The site on this target, a DUF86 domain-containing protein from Archaeoglobales (possibly just one domain of it), is largely helical and mixes acidic, basic and nonpolar side chains. An antibody Fv must cover the greasy parts while compensating any charges it takes out of water.

Target: MRESIKLYQHSERLKSEIMIGVRLVKALESLRDEEFDGGSKIVSEFFSALNVEVGIAYNSTKDERFREVYEIFSDVDPVEIDSTMEKLRRAMIIIANCALDAYEDLQRAGLFK

Starting Fv: VH: QVQLVETGGGLVQPGGSLRLSCEASEITLSDYTMTWVRQAPGKGLEWVSLIRRRGSIHLSDSLKGRFTVSRDNSKNTMNLEMNSLRAGDTAVYYCARTNPLLMDGMDVWGQGTTVTVSS VL: AIQLTQSPSSLSASVGDRVTITCQATHDILGELNWYQQKPGKAPKLLIYDFNKLHTGVPSRFSGSGFGTTFTFTISSLQPEDIATYFCHQAFSFPNIFGPGTKVEIK

Modelled complex:
């Protein structure tokens, strides 16, 4: 029960944070020259912070899928737009499955109407 | 006004080749992600390919090996080279500007150029 | 690959009616869904991006909503100039597939 609640909370939060990453990378793609270089440094700091949140989720739940996501984000280079977007998509698929599993467990326990 | 104009359509026999061009006015194409979309007569829209601002290319899997997309910055054009054409390639071909700030929405479209593959 | 369906495939309604079109994806696309209007003989026109945001210059009678894999496009009061085919489009992954379209006509 408490483990499924933790899994749900971390998974839903991380889904939202990954979507922020998607928006930031698309905004970065629209920048040019010096603005792109500056933007890429800011987006790098976002990914660093995101992976701290993934590590917290792993430590809280011990679910190995968060360790997998941690590895996905461990070598992000935002200058590489296509590679970064693919990492975000891969991570989101994993996190969405975590959220779904937790939702179904909580639904069976009668916590969702 | 930003305009995109496609050229190079026409009648071609099966197995033939065509080269389509998309020319932009009022914008520099290499500053944007550019996309090819096609529409067979009476059918829906089909994504064909894109070229990102920074040069990476994505092409529909079913068209790999037959179609090639490229950009010529000196002419401010995007090109679609079509080889080994089949009846199923008959369509109106559109170029479009893809805007990442609009969640990759295509906010500027050309009028299209018609490709007919007929024996 | 992600597939999109649209329902209905066609509809006929009166001026002033509320019109609703549904787009369903086979996978979660995280709201990266756009809506286009195509009038006969014309290129498509972007109406809605990011599932619920109106593109500049689009009348407020158009709206979008969605959750999960199901997205809805609404015309709150159908006008004669809204006769067109409407397409959804996912931009989440390649290939960036379009829905099959919904043809809207006036009775």
């Amino acid at each position: 029960m408490r483990e499924s609640i933790k899994l749900y909370q971390h998974s839903e939060r991380l889904k939202s944070e990954i979507m922020i990453g998607v928006r930031l990378v698309k905004a970065l793609e629209s920048l040019r020259d010096e603005e792109f270089d500056g933007g890429s440094k800011i987006v790098s700091e976002f990914f660093s912070a995101l992976n701290v949140e993934v590590g917290i989720a792993y430590n809280s739940t011990k679910d190995e899928r968060f360790r997998e996501v941690y590895e996905i984000f461990s070598d992000v280079d935002p200058v590489e737009i296509d590679s970064t977007m693919e990492k975000l998509r891969r991570a989101m698929i994993i996190i969405a499955n975590c959220a779904l599993d937790a939702y179904e467990d909580l639904q069976r326990a009668g916590l969702f109407k | 006004q930003v305009q995109l104009v496609e050229t190079g359509g026409g009648l071609v026999q099966p197995g033939g080749s065509l080269r389509l061009s998309c020319e932009a006015s009022e914008i520099t194409l290499s500053d944007y992600t550019m996309t090819w979309v096609r529409q067979a007569p009476g059918k829906g829209l089909e994504w064909v390919s894109l070229i990102r601002r920074r040069g990476s290319i994505h092409l529909s899997d079913s068209l790999k090996g037959r179609f090639t997309v490229s950009r010529d910055n000196s002419k401010n054009t995007m090109n679609l080279e079509m080889n080994s054409l089949r009846a199923g390639d008959t369509a109106v071909y559109y170029c479009a500007r893809t805007n990442p700030l609009l969640m990759d929405g295509m906010d500027v479209w050309g009028q299209g150029t018609t490709v007919t593959v007929s024996s | 690959a992600i597939q999109l369906t649209q329902s209905p495939s066609s509809l006929s309604a009166s001026v002033g009616d509320r019109v609703t079109i549904t787009c369903q994806a086979t996978h979660d696309i995280l709201g990266e869904l756009n809506w286009y209007q195509q009038k006969p003989g014309k290129a498509p026109k972007l109406l809605i991006y990011d599932f619920n945001k109106l593109h500049t210059g689009v009348p407020s009678r158009f709206s979008g909503s969605g959750f999960g894999t199901t997205f809805t496009f609404t015309i709150s009061s159908l006008q004669p100039e809204d006769i067109a085919t409407y397409f959804c489009h996912q931009a989440f992954s390649f290939p960036n597939i379009f829905g099959p379209g919904t043809k809207v006509e006036i009775k």

All structures and binding outcomes here are a model's predictions, not measurements. Numbering is sequential along each chain. Binder residues are marked VH or VL, and unmarked residues belong to the target. Each step modifies the baseline, the best design so far.

## Step 1

Q: The starting Fv has no reliable pose, so its contacts are unknown. What do VH R53Q in CDR-H2 and VL F92W in CDR-L3 do?

A: Predicted affinity is much higher, and both substitutions enter the baseline. VH Gln53 hydrogen-bonds to the Leu31 backbone. VL Trp92 packs against Val22, Arg89 and Met92, with a backbone hydrogen bond to Arg89. Its broad ring plausibly anchors the pose, though the two changes are not separated here.

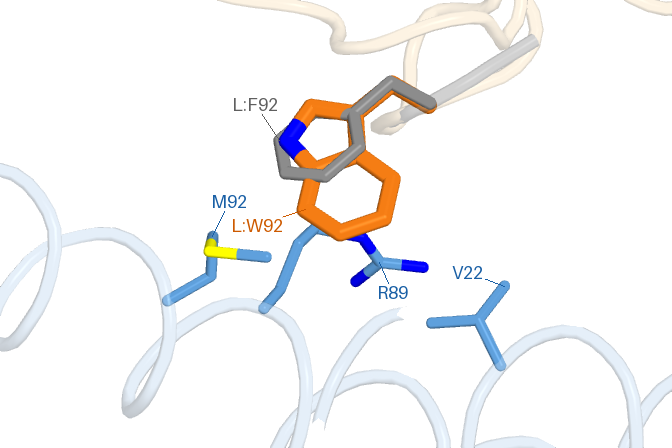
VL F92W beside Val22, Arg89 and Met92, with the old side chain gray, the new one orange and target residues blue. In every panel, a dashed line is a polar contact in that particular model; the text goes by what most predictions agree on, which may be fewer bonds.

## Step 2

Q: VH Gln53 bonds to the Leu31 backbone, while VL Gly31 in CDR-L1 has no stable contact. What follows from VH Q53R with VL G31S?

A: Predicted affinity is lower. VH Arg53 bonds to the backbones of Glu29 and Leu31, VL Ser31 grazes Arg23, and VL Glu32 gains a salt bridge to Lys26. These added contacts leave the decline unexplained.

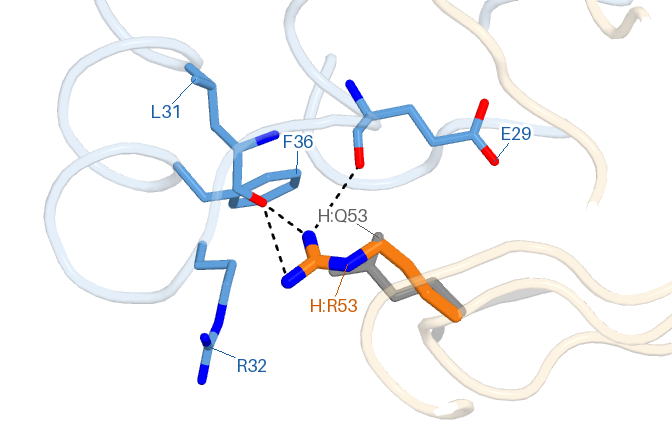
VH Q53R near Glu29, Leu31 and Arg32.

## Step 3

Q: What if VH Q53R, again replacing that Leu31 partner, comes with VH G105A at a CDR-H3 position lacking steady contacts?

A: This pair also lowers predicted affinity. VH Arg53 keeps the Leu31 bond and lies against Arg32, VH Ala105 makes no lasting contact, and VL Glu32 again bridges to Lys26. Bringing two arginines together may carry a cost.

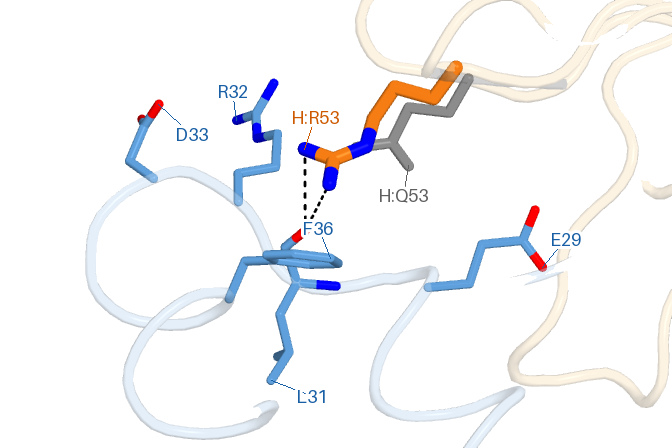
VH Q53R with Glu29, Leu31, Arg32 and Asp33.

## Step 4

Q: VH Ser56 in CDR-H2 hydrogen-bonds to Asp82, and VL Gly31 has no regular partner. How does VH S56E fare with VL G31S?

A: The variant has lower predicted affinity. VH Glu56 presses against Asp82 and close to Glu80, probably trading a hydrogen bond for repulsion. VL Ser31 brushes Met19 and Arg23, and VH Arg52 gains packing against Glu29.

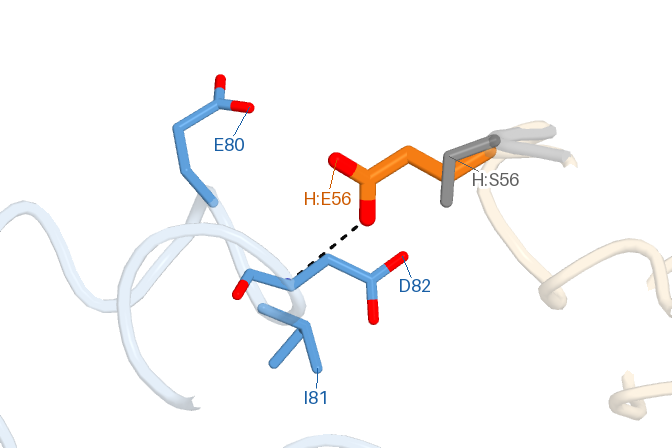
VH S56E beside Glu80, Ile81 and Asp82.

## Step 5

Q: Suppose VH S56E, at the Asp82 contact, is paired with VL N96Q, where the CDR-L3 asparagine touches nothing consistently?

A: Again predicted affinity is lower. VL Gln96 finds no partner, and the VL Glu32 bridge to Lys26 reappears. VH Glu56 crowds the same two acids, making repulsion the likely common cause.

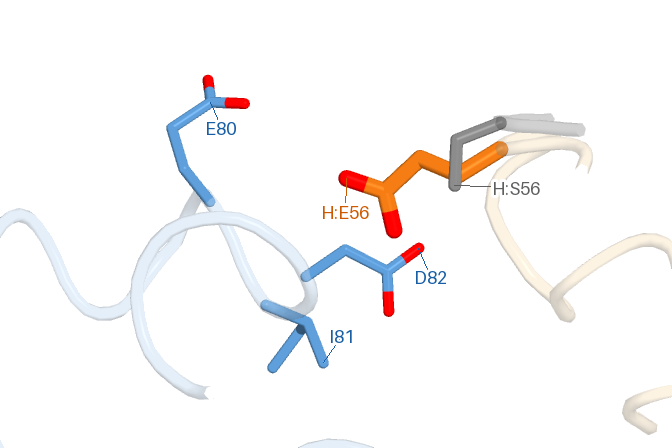
VH S56E and the target's Glu80, Ile81 and Asp82.

## Step 6

Q: VH Asp31 in CDR-H1 packs and forms a salt bridge with Arg32, while VL Phe94 in CDR-L3 skims Asp82. What about VH D31R with VL F94Q?

A: Lower predicted affinity results. VH Arg31 still lies against Arg32, but like charges now meet, a probable penalty. VL Gln94 has no steady contact, and VH Met103 loses its packing against Arg23.

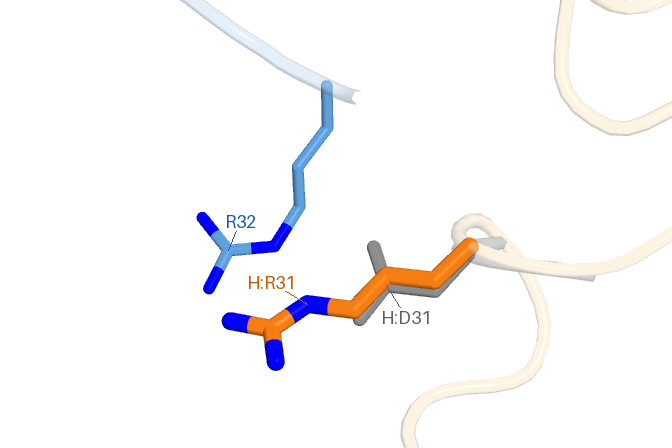
VH D31R next to Arg32.

## Step 7

Q: VH Gln53 bonds to Leu31, VH Pro100 in CDR-H3 rests on Lys26, Glu29 and Ser30, and VL Trp92 covers Val22, Arg89 and Met92. What do VH Q53R, VH P100V and VL W92F do together?

A: Predicted affinity is far lower, and no reliable pose emerges. This undoes step 1 and also removes a proline that may stiffen its loop, so the blame cannot be apportioned.

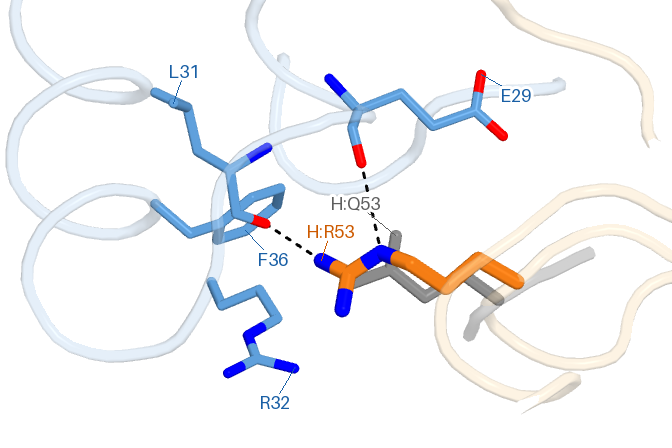
VH Q53R near Glu29, Leu31, Arg32 and Phe36.

## Step 8

Q: VH Ser56 bonds to Asp82, and VH Asp104 in CDR-H3 forms a salt bridge with Lys26 while sitting near Glu29. What comes of VH S56A with VH D104K?

A: The model gives much lower predicted affinity and cannot place the Fv with confidence. Alanine lacks the hydroxyl, and lysine would face Lys26 with the same charge. Either could be responsible.

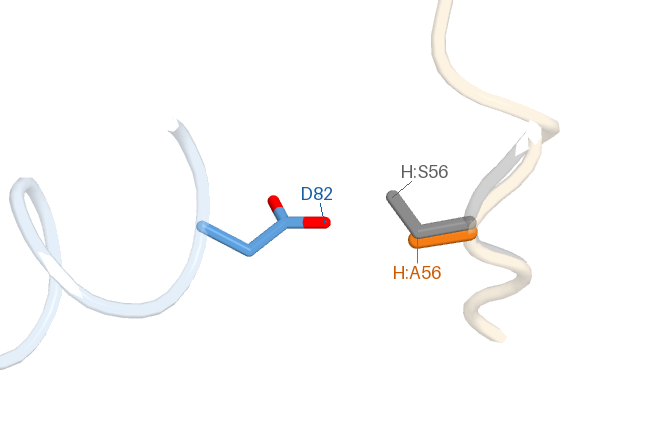
VH S56A near Asp82, with the variant laid onto the earlier design's pose.

## Step 9

Q: VH Arg52 in CDR-H2 bridges Glu29 and Asp82, and VH Leu101 in CDR-H3 packs against Ala27 and Ser30. How do VH R52K and VH L101Y compare?

A: Predicted affinity is sharply lower, with no dependable pose. Lysine may span two acids less well than arginine, or tyrosine may be too bulky for the leucine's place.

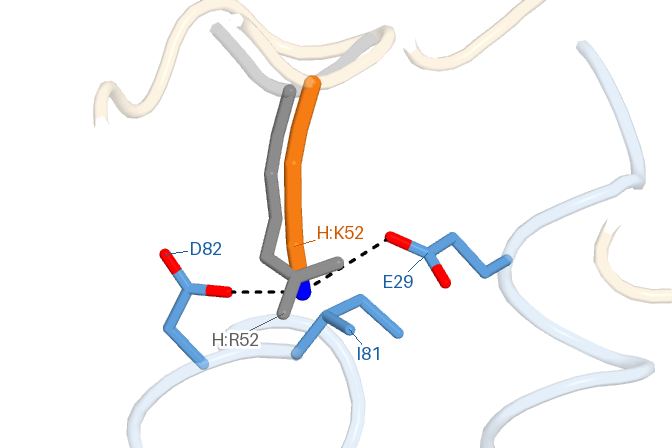
VH R52K with Glu29, Ile81 and Asp82.

## Step 10

Q: VH Gln53 bonds to Leu31, VL Gly31 has no stable contact, and VL Glu32 in CDR-L1 grazes Val22 and Lys26. What happens with VH Q53R, VL G31S and VL E32M?

A: Predicted affinity is higher, and all three join the baseline. VH Arg53 retains the Leu31 bond, VL Ser31 hydrogen-bonds to Arg23, and VL Met32 only brushes Val22 and Lys26.

Step 2 differs solely in lacking VL E32M, so that substitution makes the difference in this background. A neutral side chain may be easier to shield from water beside Val22, even though glutamate can pair with Lys26.

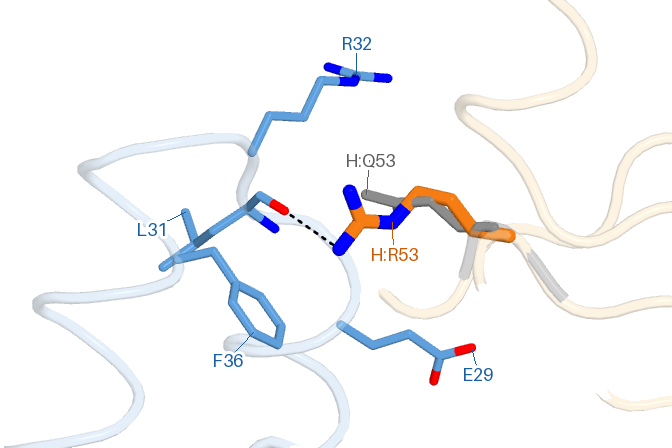
VH Q53R beside Glu29, Leu31 and Arg32.

## Step 11

Q: VH Met103 in CDR-H3 packs against Lys26, and VL Trp92 against Val22, Arg89 and Met92. What is the effect of VH M103L with VL W92F?

A: Here predicted affinity is far lower. VH Leu103 preserves the Lys26 contact, but VL Phe92 packs against Arg89 alone and loses the backbone hydrogen bond. The smaller ring is the likelier cause, consistent with steps 1 and 7.

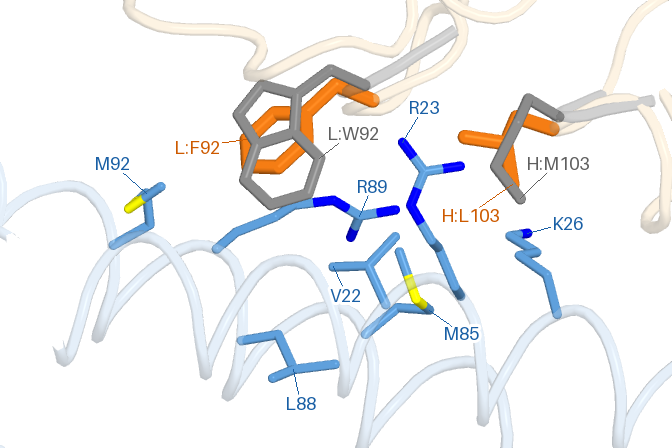
VL W92F and VH M103L among Val22, Arg23, Lys26, Arg89 and Met92.

## Step 12

Q: In CDR-H1, VH Tyr32 has no persistent contact and VH Thr33 hydrogen-bonds to Glu29. What do VH Y32H and VH T33V bring?

A: They bring higher predicted affinity, and both are carried forward. VH Val33 packs against Glu29, while VH His32 has no steady partner. VH Arg54 gains a salt bridge to Glu80, and VH Pro100 stops packing against Ser30. A small repositioning of the loops may explain the gain.

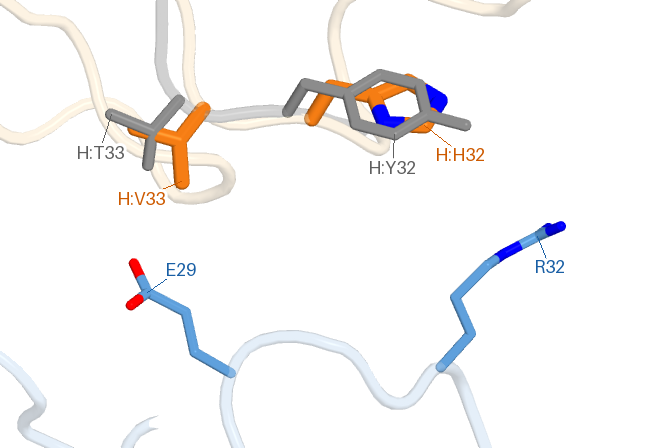
VH T33V and VH Y32H near Glu29 and Arg32.

## Step 13

Q: VH Arg52 bridges Glu29 and Asp82, packs against Ile81 and lies near Lys26, which is the salt-bridge partner of VH Asp104. What follows from VH R52K with VH D104A?

A: Predicted affinity is much lower, and the pose becomes uncertain. Both substitutions disturb one cluster of charges, which may need to stay balanced. Each position has now changed twice with a large loss, but never alone.

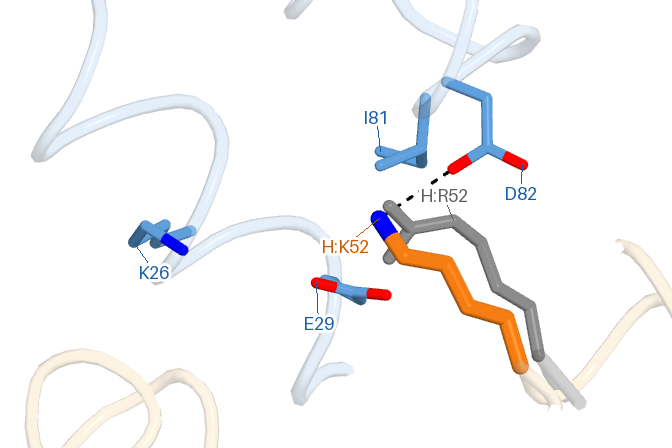
VH R52K amid Lys26, Glu29, Ile81 and Asp82.

## Step 14

Q: With VH Arg52 spanning Glu29 and Asp82, and VL Phe94 just reaching Asp82, how do VH R52T and VL F94R perform?

A: Far lower predicted affinity follows. VH Thr52 merely grazes Glu29, and VL Arg94 forms a salt bridge there instead. VL Met32 gains packing against Val22, while VH Asp104 loses packing against Lys26. The relocated charge apparently cannot make up for leaving Asp82 without these partners.

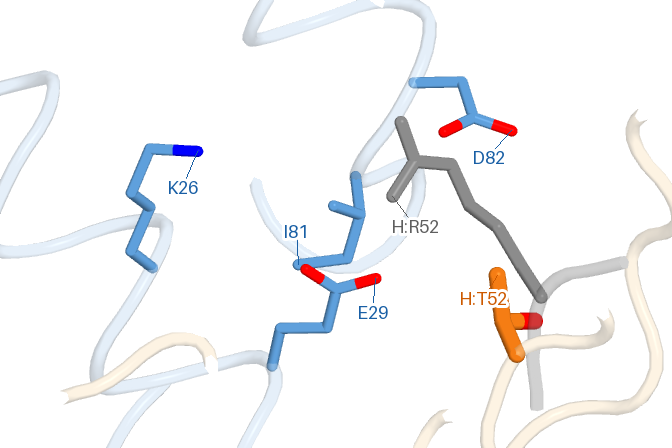
VH R52T with Lys26, Glu29, Ile81 and Asp82.

## Step 15

Q: VH Gly105 has no steady contact, and VL Leu30 in CDR-L1 packs against Met19 and Met92. What do VH G105A and VL L30I do?

A: Predicted affinity is higher, so both enter the baseline. VL Ile30 keeps both methionine contacts, and framework VL Phe67 now packs against Met19, perhaps covering this nonpolar patch better. VH Ala105 still has no partner. It also appeared in the less favorable step 3, so its contribution is unclear.

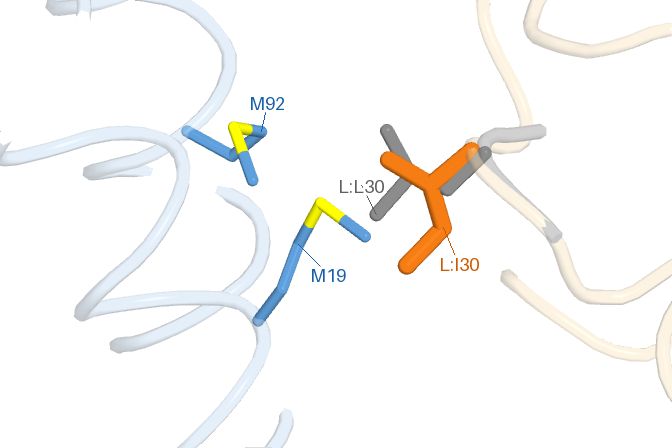
VL L30I beside Met19 and Met92.

## Step 16

Q: In CDR-H2, VH Arg54 bonds to the Val79 backbone and VH His58 bonds to and packs against Asp82, while VL Phe94 now lacks a steady contact. What about VH R54I, VH H58R and VL F94E?

A: The trio has lower predicted affinity. VH Ile54 packs against Phe36, VH Arg58 hardly reaches Asp82, and VL Glu94 brings negative charge near that acid. VH Arg53 loses its Glu29 backbone bond and its proximity to Arg32. Lost hydrogen bonds and added repulsion probably outweigh the new packing.

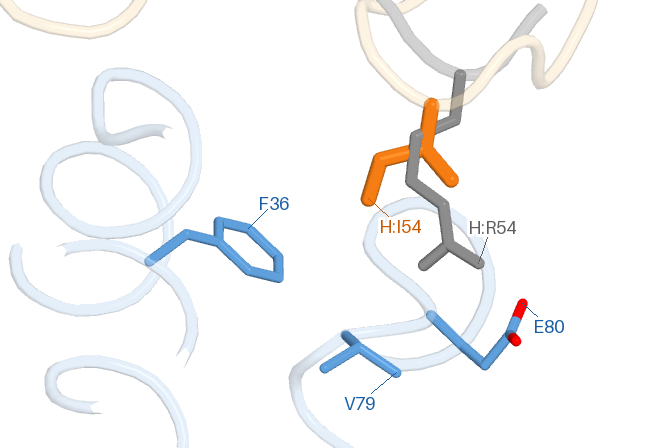
VH R54I near Phe36, Val79 and Glu80.

## Step 17

Q: VH His32 has no stable partner, VH Arg52 bridges Glu29 and Asp82, and VH Arg53 bonds to the Glu29 and Leu31 backbones while resting on Arg32. What comes of VH H32N, VH R52N and VH R53K?

A: Predicted affinity is about unchanged, and the baseline stays. VH Asn32 has no steady contact. VH Asn52 hydrogen-bonds to Asp82, VH Ser56 loses its own bond there, and VH Lys53 keeps both backbone bonds. Relief from like charges near Lys26 and Arg32 may offset the lost salt bridges, so VH Arg52 is replaceable in this combination.

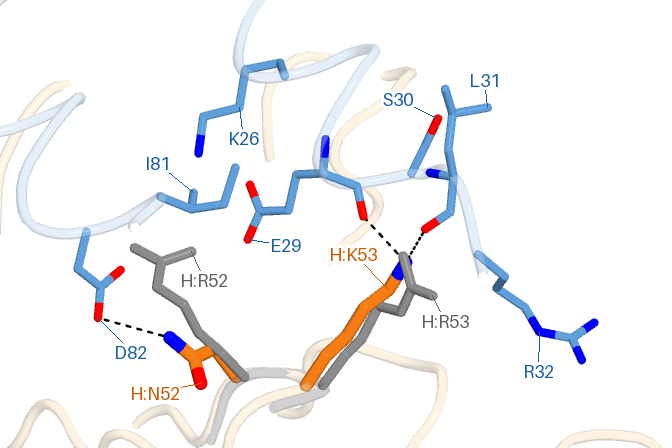
VH R53K and VH R52N near Lys26, Glu29, Leu31, Arg32 and Asp82.

## What the target wants

The best design is that of step 15, with a confidently modelled interface and far higher predicted affinity than the start. It carries VH Y32H, T33V and G105A, and VL L30I, G31S, E32M and F92W.

Final Fv: VH: QVQLVETGGGLVQPGGSLRLSCEASEITLSDHVMTWVRQAPGKGLEWVSLIRRRGSIHLSDSLKGRFTVSRDNSKNTMNLEMNSLRAGDTAVYYCARTNPLLMDAMDVWGQGTTVTVSS VL: AIQLTQSPSSLSASVGDRVTITCQATHDIISMLNWYQQKPGKAPKLLIYDFNKLHTGVPSRFSGSGFGTTFTFTISSLQPEDIATYFCHQAWSFPNIFGPGTKVEIK

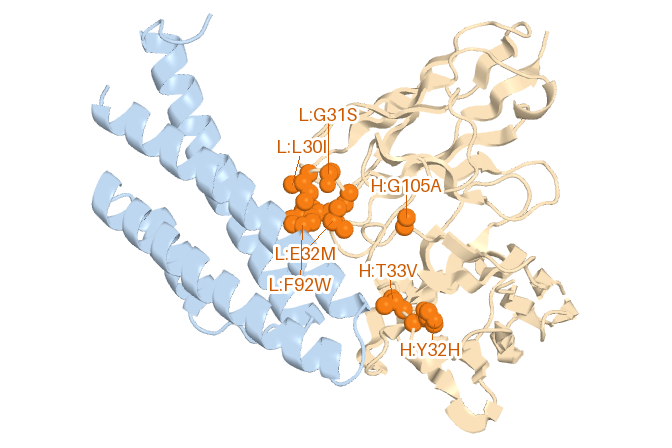
The final complex, with the target pale blue, the binder pale orange and side chains that differ from the start as orange spheres.

On the light chain, the predictions favor nonpolar coverage: VL Trp92 across Val22, Arg89 and Met92, VL Ile30 and VL Phe67 against Met19, and methionine over glutamate at VL 32. VL Asp50 supplies a countercharge for Arg23.

On the heavy chain, they favor acids at VH 31 and VH 104, facing Arg32 and Lys26, with VH Pro100, VH Leu101 and VH Met103 packing along the helix from Arg23 to Ser30. Asp82 suits hydrogen-bond donors at VH 52, 56 and 58, while VH 53 and 54 need donors that reach the target's backbone.

They disfavor acids near Glu80 and Asp82, positive charge at VH 31 or VH 104, and a smaller ring at VL 92. Most of these preferences rest on combined substitutions, and an added salt bridge alone is no assurance of higher predicted affinity.